# Mutations at the interface of a minibinder and a calponin-homology domain

The target is a calponin-homology (CH) domain-containing protein from bony vertebrates: RAALLTWFQEQTRGYRGVSVRDLTSSWKDGLALCALLHRYRPDLVDFQSLVRSRGEENLRLAFHVAEEEFGIPPLLTVEEMASVEEPDSLSMIMYLSQFHQLLKHSPPPAGSAAHPSPHQQKIIAHQKMMRK

The starting design is a 92-residue helical minibinder: MSETEKYFLKLAEKLAERQKKNTKNYSTFFKKEKLTQEEQFRLVKRIIKMLKRKLKDFSEDLKKLVLKKFKAALKENMPDLDEEKYDKEISQ

Computed backbone of the complex, before any changes:
């Protein structure tokens, strides 16, 4: 069972133009990665401004944000992603699993997420109450 | 030690630790097989190439220091991986 794939599908649910069906080709246009980054740091990615046909631009943004803000440098280059129909699955899985390892126990912040869960809503409300 | 040196040495250590964790969790994602020695080396080779690319515009002394740190971290985190294969890749 592909628990990793299911996790990414849930994190990107509700993002327009994003349909994660695998851990390779679904990530070539950069939108799925931008959606993941936006879900956890909506201040860093203007998802609504992204255009599917500009996959190299999307990937450059995503790789930059992922490295600078999440500490996860890319294993493939933008040029490599663009030059093949299907990125190397071993490399993609190892890259994406770093996000899963980093984020699997962290709820995304409230706000720009497409559908925060009731559990996440409770966590956010509790944190606001603790400040006061 | 400069802030640049601290950053790259920490990055090298972190990459080796992450590779250990990713390799350990591989069967969870595919339900089956451990990575072969060749698959593990392919991933380590990509990491070495990425480090060399990041260090392209820095001194040879910094490159050697960072790659030496990464080699030591790999030996600690992935002791079963054939050291000769990645040692050759590090030294080019």
């Amino acid at each position: 069972r592909a628990a990793l794939l299911t996790w990414f599908q849930e994190q990107t649910r509700g993002y327009r133009g994003v349909s994660v069906r695998d851990l390779t080709s679904s990530w070539k246009d950069g939108l799925a990665l931008c959606a993941l980054l936006h879900r956890y740091r909506p201040d860093l990615v203007d998802f609504q401004s992204l255009v599917r046909s500009r996959g190299e631009e999307n990937l450059r943004l995503a790789f930059h944000v992922a490295e600078e803000e999440f500490g996860i440098p890319p294993l493939l280059t933008v040029e490599e992603m663009a030059s093949v129909e299907e990125p190397d699955s071993l490399s993609m899985i190892m890259y994406l699993s770093q996000f899963h390892q980093l984020l699997k126990h962290s709820p995304p912040p409230a706000g720009s997420a497409a559908h925060p869960s009731p559990h996440q809503q409770k966590i956010i409300a509790h944190q606001k109450m603790m400040r006061k | 030690m400069s802030e640049t040196e601290k950053y790259f040495l920490k990055l090298a250590e972190k990459l080796a630790e992450r590779q250990k964790k990713n390799t350990k969790n591989y069967s969870t994602f595919f339900k089956k097989e451990k990575l072969t020695q060749e698959e593990q080396f392919r991933l380590v080779k990509r990491i070495i190439k990425m480090l060399k690319r990041k260090l392209k515009d820095f001194s040879e002394d910094l490159k050697k220091l960072v790659l030496k740190k990464f080699k030591a971290a790999l030996k600690e985190n992935m002791p079963d991986l054939d050291e000769e294969k990645y040692d050759k890749e590090i030294s080019q």

The site comprises a target helix spanning Leu90 to Gln101, the loop from Gly71 to Thr77, and the acidic residues Glu67, Glu80 and Asp88. The binder meets it with helices 1 and 2 and their connecting loop. All structures and binding effects here are computed, not measured. Each variant is built on and compared with the best design so far, called the reference.

## 1. I47V+K54L

In binder helix 2, Ile47 grazes target Leu75 and Lys54 forms a salt bridge with target Glu67. The binder bearing both mutations is predicted to underperform the reference by far. No reliable binding mode emerges; the lost charge pair is a possible cause.

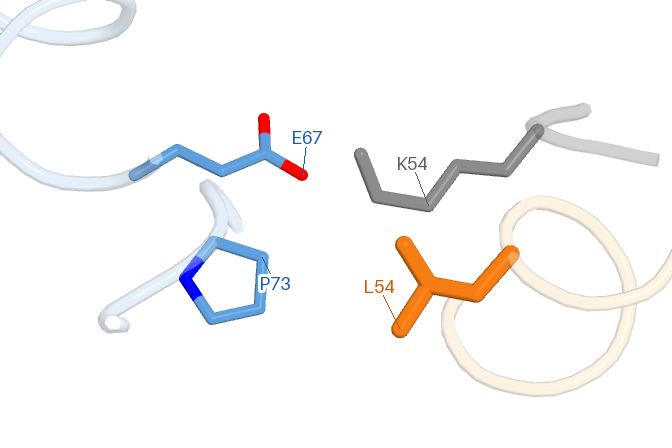
K54L near target Glu67 and Pro73, with the old side chain gray, the new one orange and target residues blue. These views use one predicted model apiece and draw its polar contacts as dashes; the text goes by what most predictions agree on, which may be fewer bonds.

## 2. R18Y+K31Y

Binder Arg18, in helix 1, hydrogen-bonds to the backbone of target Gly71, while loop residue Lys31 has no stable contact. Once both tyrosines are in the sequence, predicted affinity is lower. Tyr18 rests on target Gln98 and Tyr31 on target Arg1, packing that may not repay the lost hydrogen bond.

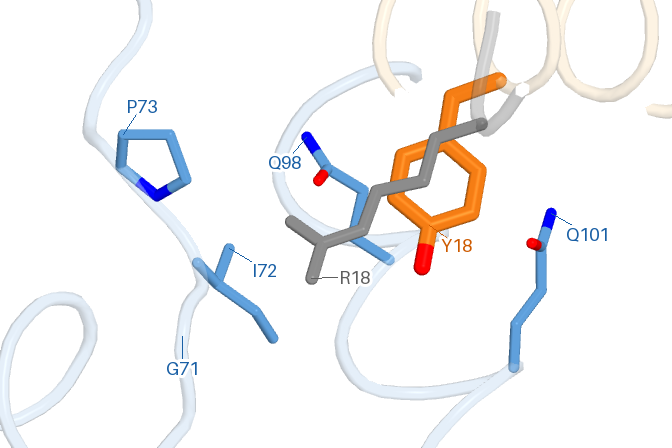
R18Y beside target Gly71, Gln98 and Gln101.

## 3. N22Q+T28W

In helix 1, binder Asn22 hydrogen-bonds to target Gln101, and Thr28 lacks a lasting partner. For this variant, computed affinity stays about level, and the reference is kept. Gln22 reaches target Met94 and Gln98 and bonds to Ser97, while Trp28 engages target Arg1 and Ala3. The added contacts bring no evident advantage.

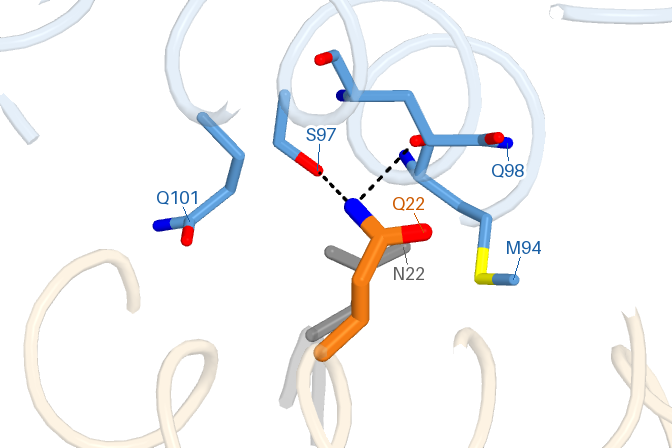
N22Q among target Met94, Ser97, Gln98 and Gln101.

## 4. F29V+R46H

Binder Phe29, in helix 1, lies against target Ser97. Arg46, in helix 2, pairs with target Glu80 and hydrogen-bonds to Ser91 and the Leu75 backbone. These mutations seem to hurt predicted binding severely. The binder cannot be placed reliably, perhaps because histidine, shorter and mostly neutral, cannot sustain the arginine's network.

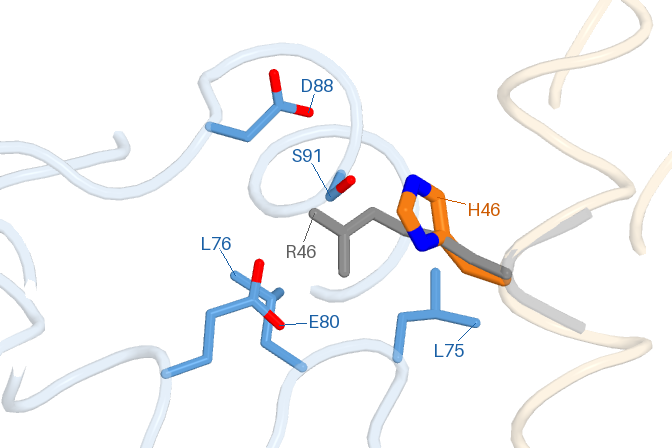
R46H overlaid on the reference pose, near target Leu75, Glu80 and Ser91.

## 5. K10E+R46A

The binder is altered at Lys10, a helix 1 residue with no regular target contact, and at Arg46, the partner of target Glu80. Its modelled grip is thereby greatly loosened. No dependable complex results, consistent with alanine offering neither charge nor side-chain hydrogen bonds, although K10E may contribute.

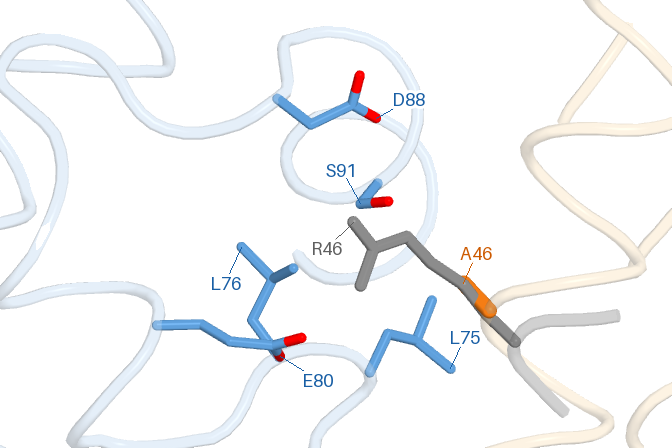
R46A facing target Leu75, Glu80 and Ser91.

## 6. L11I+K21Q+K31Y+E39I

Binder Leu11 and Lys31 make no persistent contact, Lys21 brushes target Gln101, and Glu39 in helix 2 leans on target Leu90. The binder bearing these mutations falls far behind the reference in the prediction. Its placement is uncertain, and the modest original contacts do not explain so large a loss.

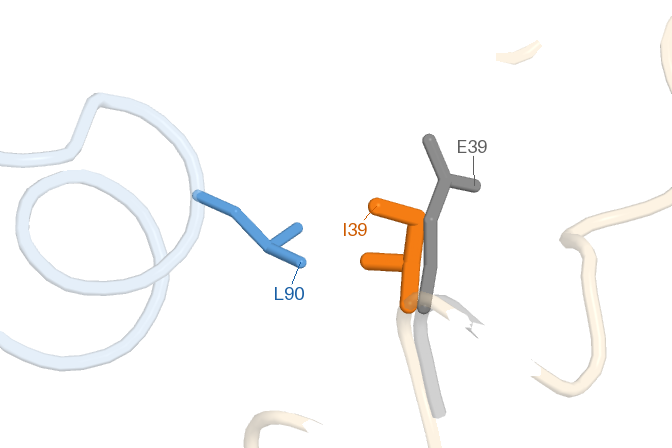
E39I overlaid on the reference pose, beside target Leu90.

## 7. L35K+R46P

Binder loop residue Leu35 touches target Met94, and Arg46 links target Leu75, Glu80 and Ser91. With both mutations present, affinity is expected to be much lower. The binder shifts: Lys35 disengages, Pro46 sits against target Pro73 and Leu75, and Lys54 loses target Glu67. Proline cannot replace the polar bonds and probably also distorts helix 2.

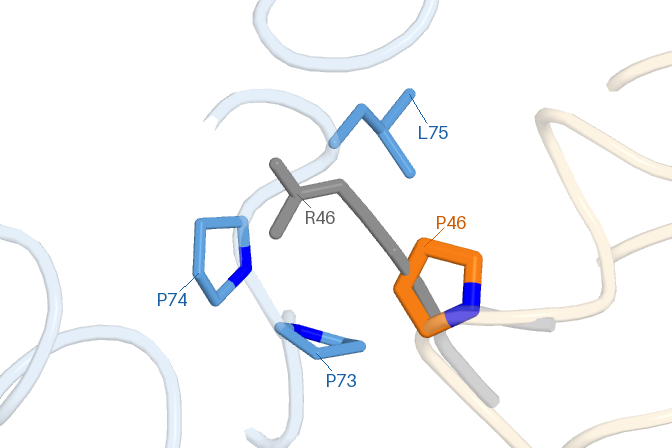
R46P near target Pro73, Pro74 and Leu75, with the old binder superposed on the new pose.

## 8. Y26W+R46N

Binder Tyr26, in helix 1, covers target Met94, while Arg46 holds the polar cluster around target Glu80. For this variant, predicted affinity falls steeply, and no trustworthy arrangement is found. Asparagine can donate hydrogen bonds but likely lacks the necessary reach and charge; the bulkier tryptophan may also interfere.

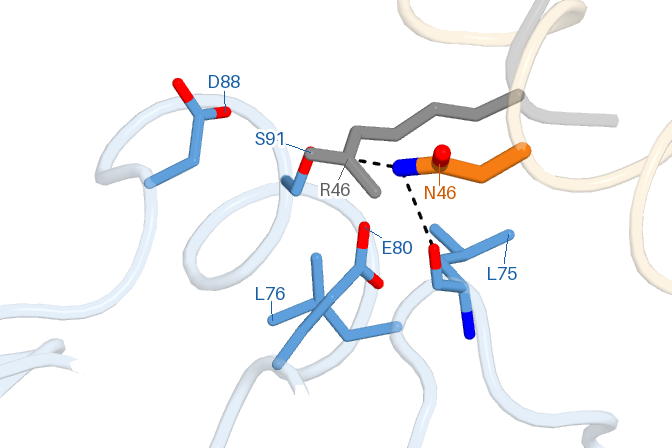
R46N opposite target Leu75, Glu80 and Ser91.

## 9. Q19N+N22T+F58V+D87E

Of these binder residues, only Asn22 has a consistent target partner, Gln101. The set seems to hurt computed binding badly. Asn19 and Thr22 both meet target Met94, but Tyr26 leaves it, and Arg46 loses its bond to the target Leu75 backbone. These losses may be responsible, as may effects of the other mutations on the fold.

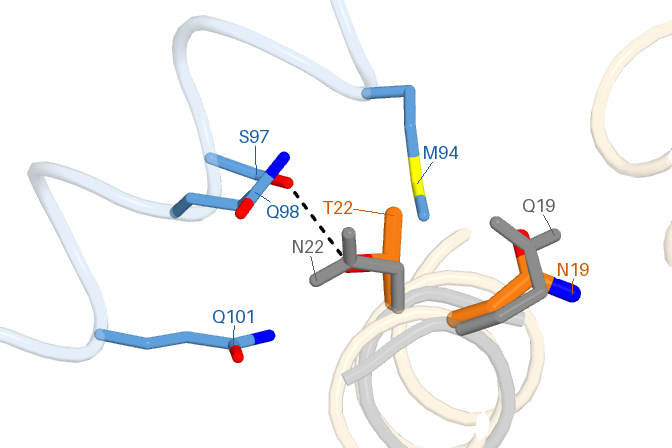
N22T and Q19N near target Met94 and Gln101.

## 10. N25R+K31W

The binder changes at Asn25 in helix 1, which skims target Gln101, and at the unengaged Lys31. Its predicted grip remains much as it was, so neither mutation is retained. Arg25 bonds to target His100 and lies along Gln101, while Trp31 finds no partner. Competition from water may limit the new bond's value.

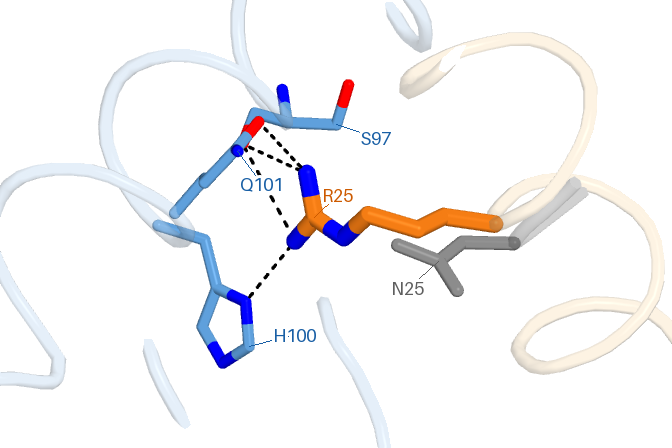
N25R beside target Ser97, His100 and Gln101.

## 11. F29M+F30H+K31L+R53E

Binder Phe29 and Phe30 contact target Ser97 and Ile93 respectively, Lys31 is free, and Arg53 just reaches target Thr77. The binder bearing this set is predicted to underperform the reference. Met29 keeps the Ser97 contact, His30 turns to target Arg1, and Leu31 and Glu53 are unengaged. Uncovering the hydrophobic Ile93 is a plausible cost.

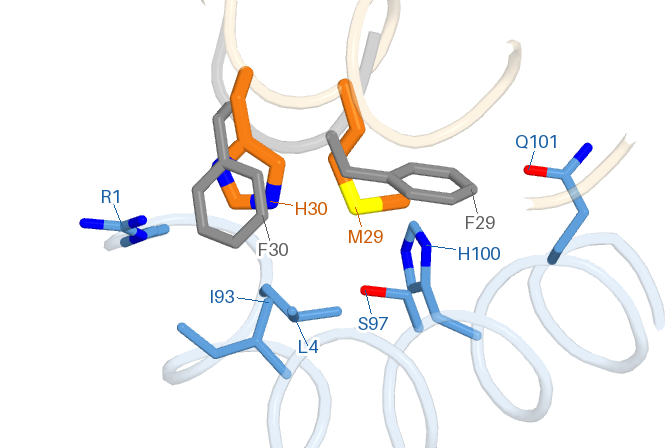
F29M and F30H near target Arg1, Ile93 and Ser97, with the old binder superposed on the new pose.

## 12. L11H+F30Q+E39H+L43F

Binder Phe30, Glu39 and Leu43 together cover target Leu90, Ile93 and Met94; Leu11 has no stable contact. Once these mutations are in place, predicted affinity is far lower. The complex is poorly defined. Polar glutamine may suit this hydrophobic patch badly, and phenylalanine may crowd position 43.

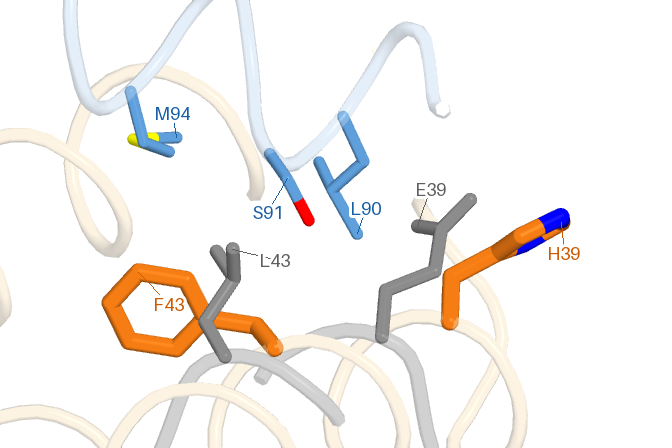
L43F and E39H overlaid on the reference pose, near target Leu90, Ser91 and Met94.

## 13. R18K+K31V+K54T+A73L

Binder Arg18 and Lys54 bond to target Gly71 and Glu67 respectively, while binder Lys31 and Ala73 make no sustained contact. For this variant, computed affinity drops sharply, with no credible binding mode. Both polar links may be compromised, though a larger residue in helix 3 could also disturb the fold.

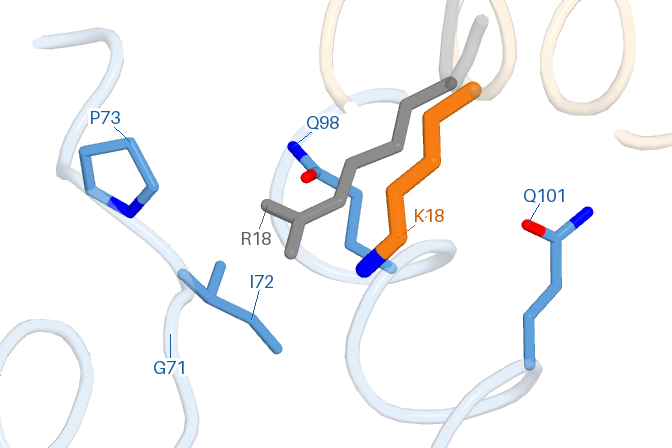
R18K beside target Gly71, Ile72 and Pro73.

## 14. Q19Y+T28K+K32N+R42Y

Binder Arg42, in helix 2, forms a salt bridge with target Asp88; Gln19, Thr28 and Lys32 lack regular partners. The combination seems to help predicted binding and becomes the reference.

Tyr42 hydrogen-bonds to target Asp88 and rests against it and Leu90, while Tyr19 covers target Met94. Lys28 only grazes target Arg1, and Asn32 stays free. Binder Tyr26 moves from target Met94 to Ser97 and His100. The added rings plausibly bury more hydrophobic surface, but no mutation's contribution is isolated.

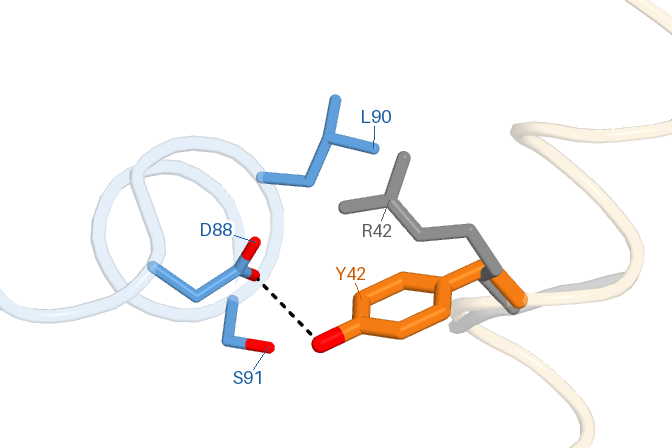
R42Y with target Asp88, Leu90 and Ser91.

## 15. N22Q+F29V+F30D+L43F

In the new reference, binder Asn22 contacts target Met94 and Ser97, Phe29 meets target Arg1 and Leu4, and Phe30 and Leu43 share the target's Leu90, Ile93 and Met94 patch. Mutating all four greatly loosens the modelled grip.

Gln22 bonds to the target Met94 backbone, but Val29 and Asp30 disengage, Phe43 retains only Met94, and binder Tyr19 loses that residue. Since N22Q was tolerated in variant 3, reduced hydrophobic packing is the likelier cause.

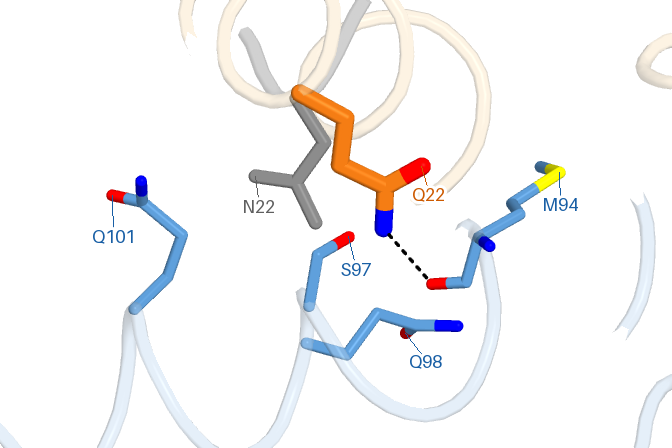
N22Q alongside target Met94, Ser97 and Gln98.

## 16. N22A+T23I

In helix 1, binder Asn22 touches target Met94 and bonds to Ser97, while Thr23 brushes Met94. The binder bearing this pair is predicted to outperform the reference and replaces it.

The Ala22 backbone bonds to target Gln101, and Ile23 still only skims target Met94. Binder Tyr26 trades target Ser97 and His100 for Ile93 and Met94, and Phe29 gains His100. A smaller residue at 22 may let the helix settle against the hydrophobic patch, although the two mutations are not tested separately.

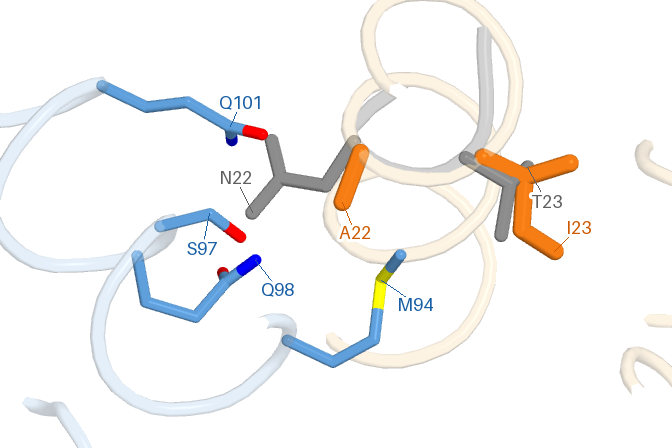
N22A and T23I near target Met94, Ser97 and Gln101.

## Final design and target preferences

The best design is variant 16: MSETEKYFLKLAEKLAERYKKAIKNYSKFFKNEKLTQEEQFYLVKRIIKMLKRKLKDFSEDLKKLVLKKFKAALKENMPDLDEEKYDKEISQ

It carries Q19Y+N22A+T23I+T28K+K32N+R42Y. Its predicted binding is far better than that of the starting design, and its interface is modelled with confidence.

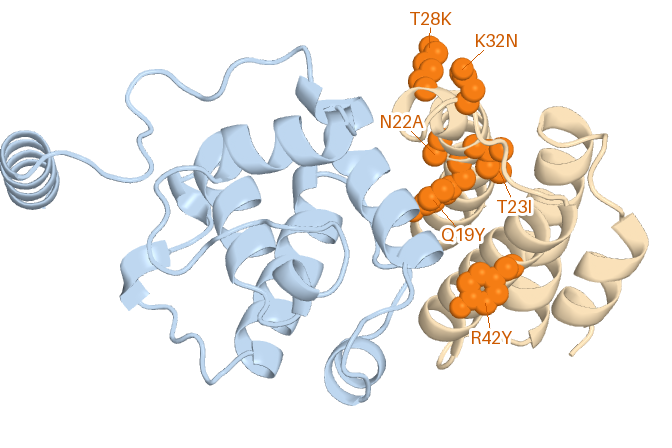
The final complex, with the target pale blue, the binder pale orange and side chains that differ from the start as orange spheres.

The predictions favor aromatic and aliphatic cover over target Leu90, Ile93 and Met94, supplied by binder Tyr19, Tyr26, Phe30, Leu35 and Leu43, with Phe29 alongside. Around this patch they favor long, basic side chains: Arg46 for target Glu80, Ser91 and the Leu75 backbone, Arg18 for target Gly71, and Lys54 for target Glu67. Binder Tyr42 and a small residue at 22 belong to the favored combinations.

The changes to avoid are replacing Arg46 or Lys54, making position 30 polar, and enlarging Leu43 to phenylalanine. Each accompanies weaker predicted binding whenever it appears, though always with other mutations. Extra contacts at the rim, from binder positions 25, 28 or 31, offer no clear predicted gain.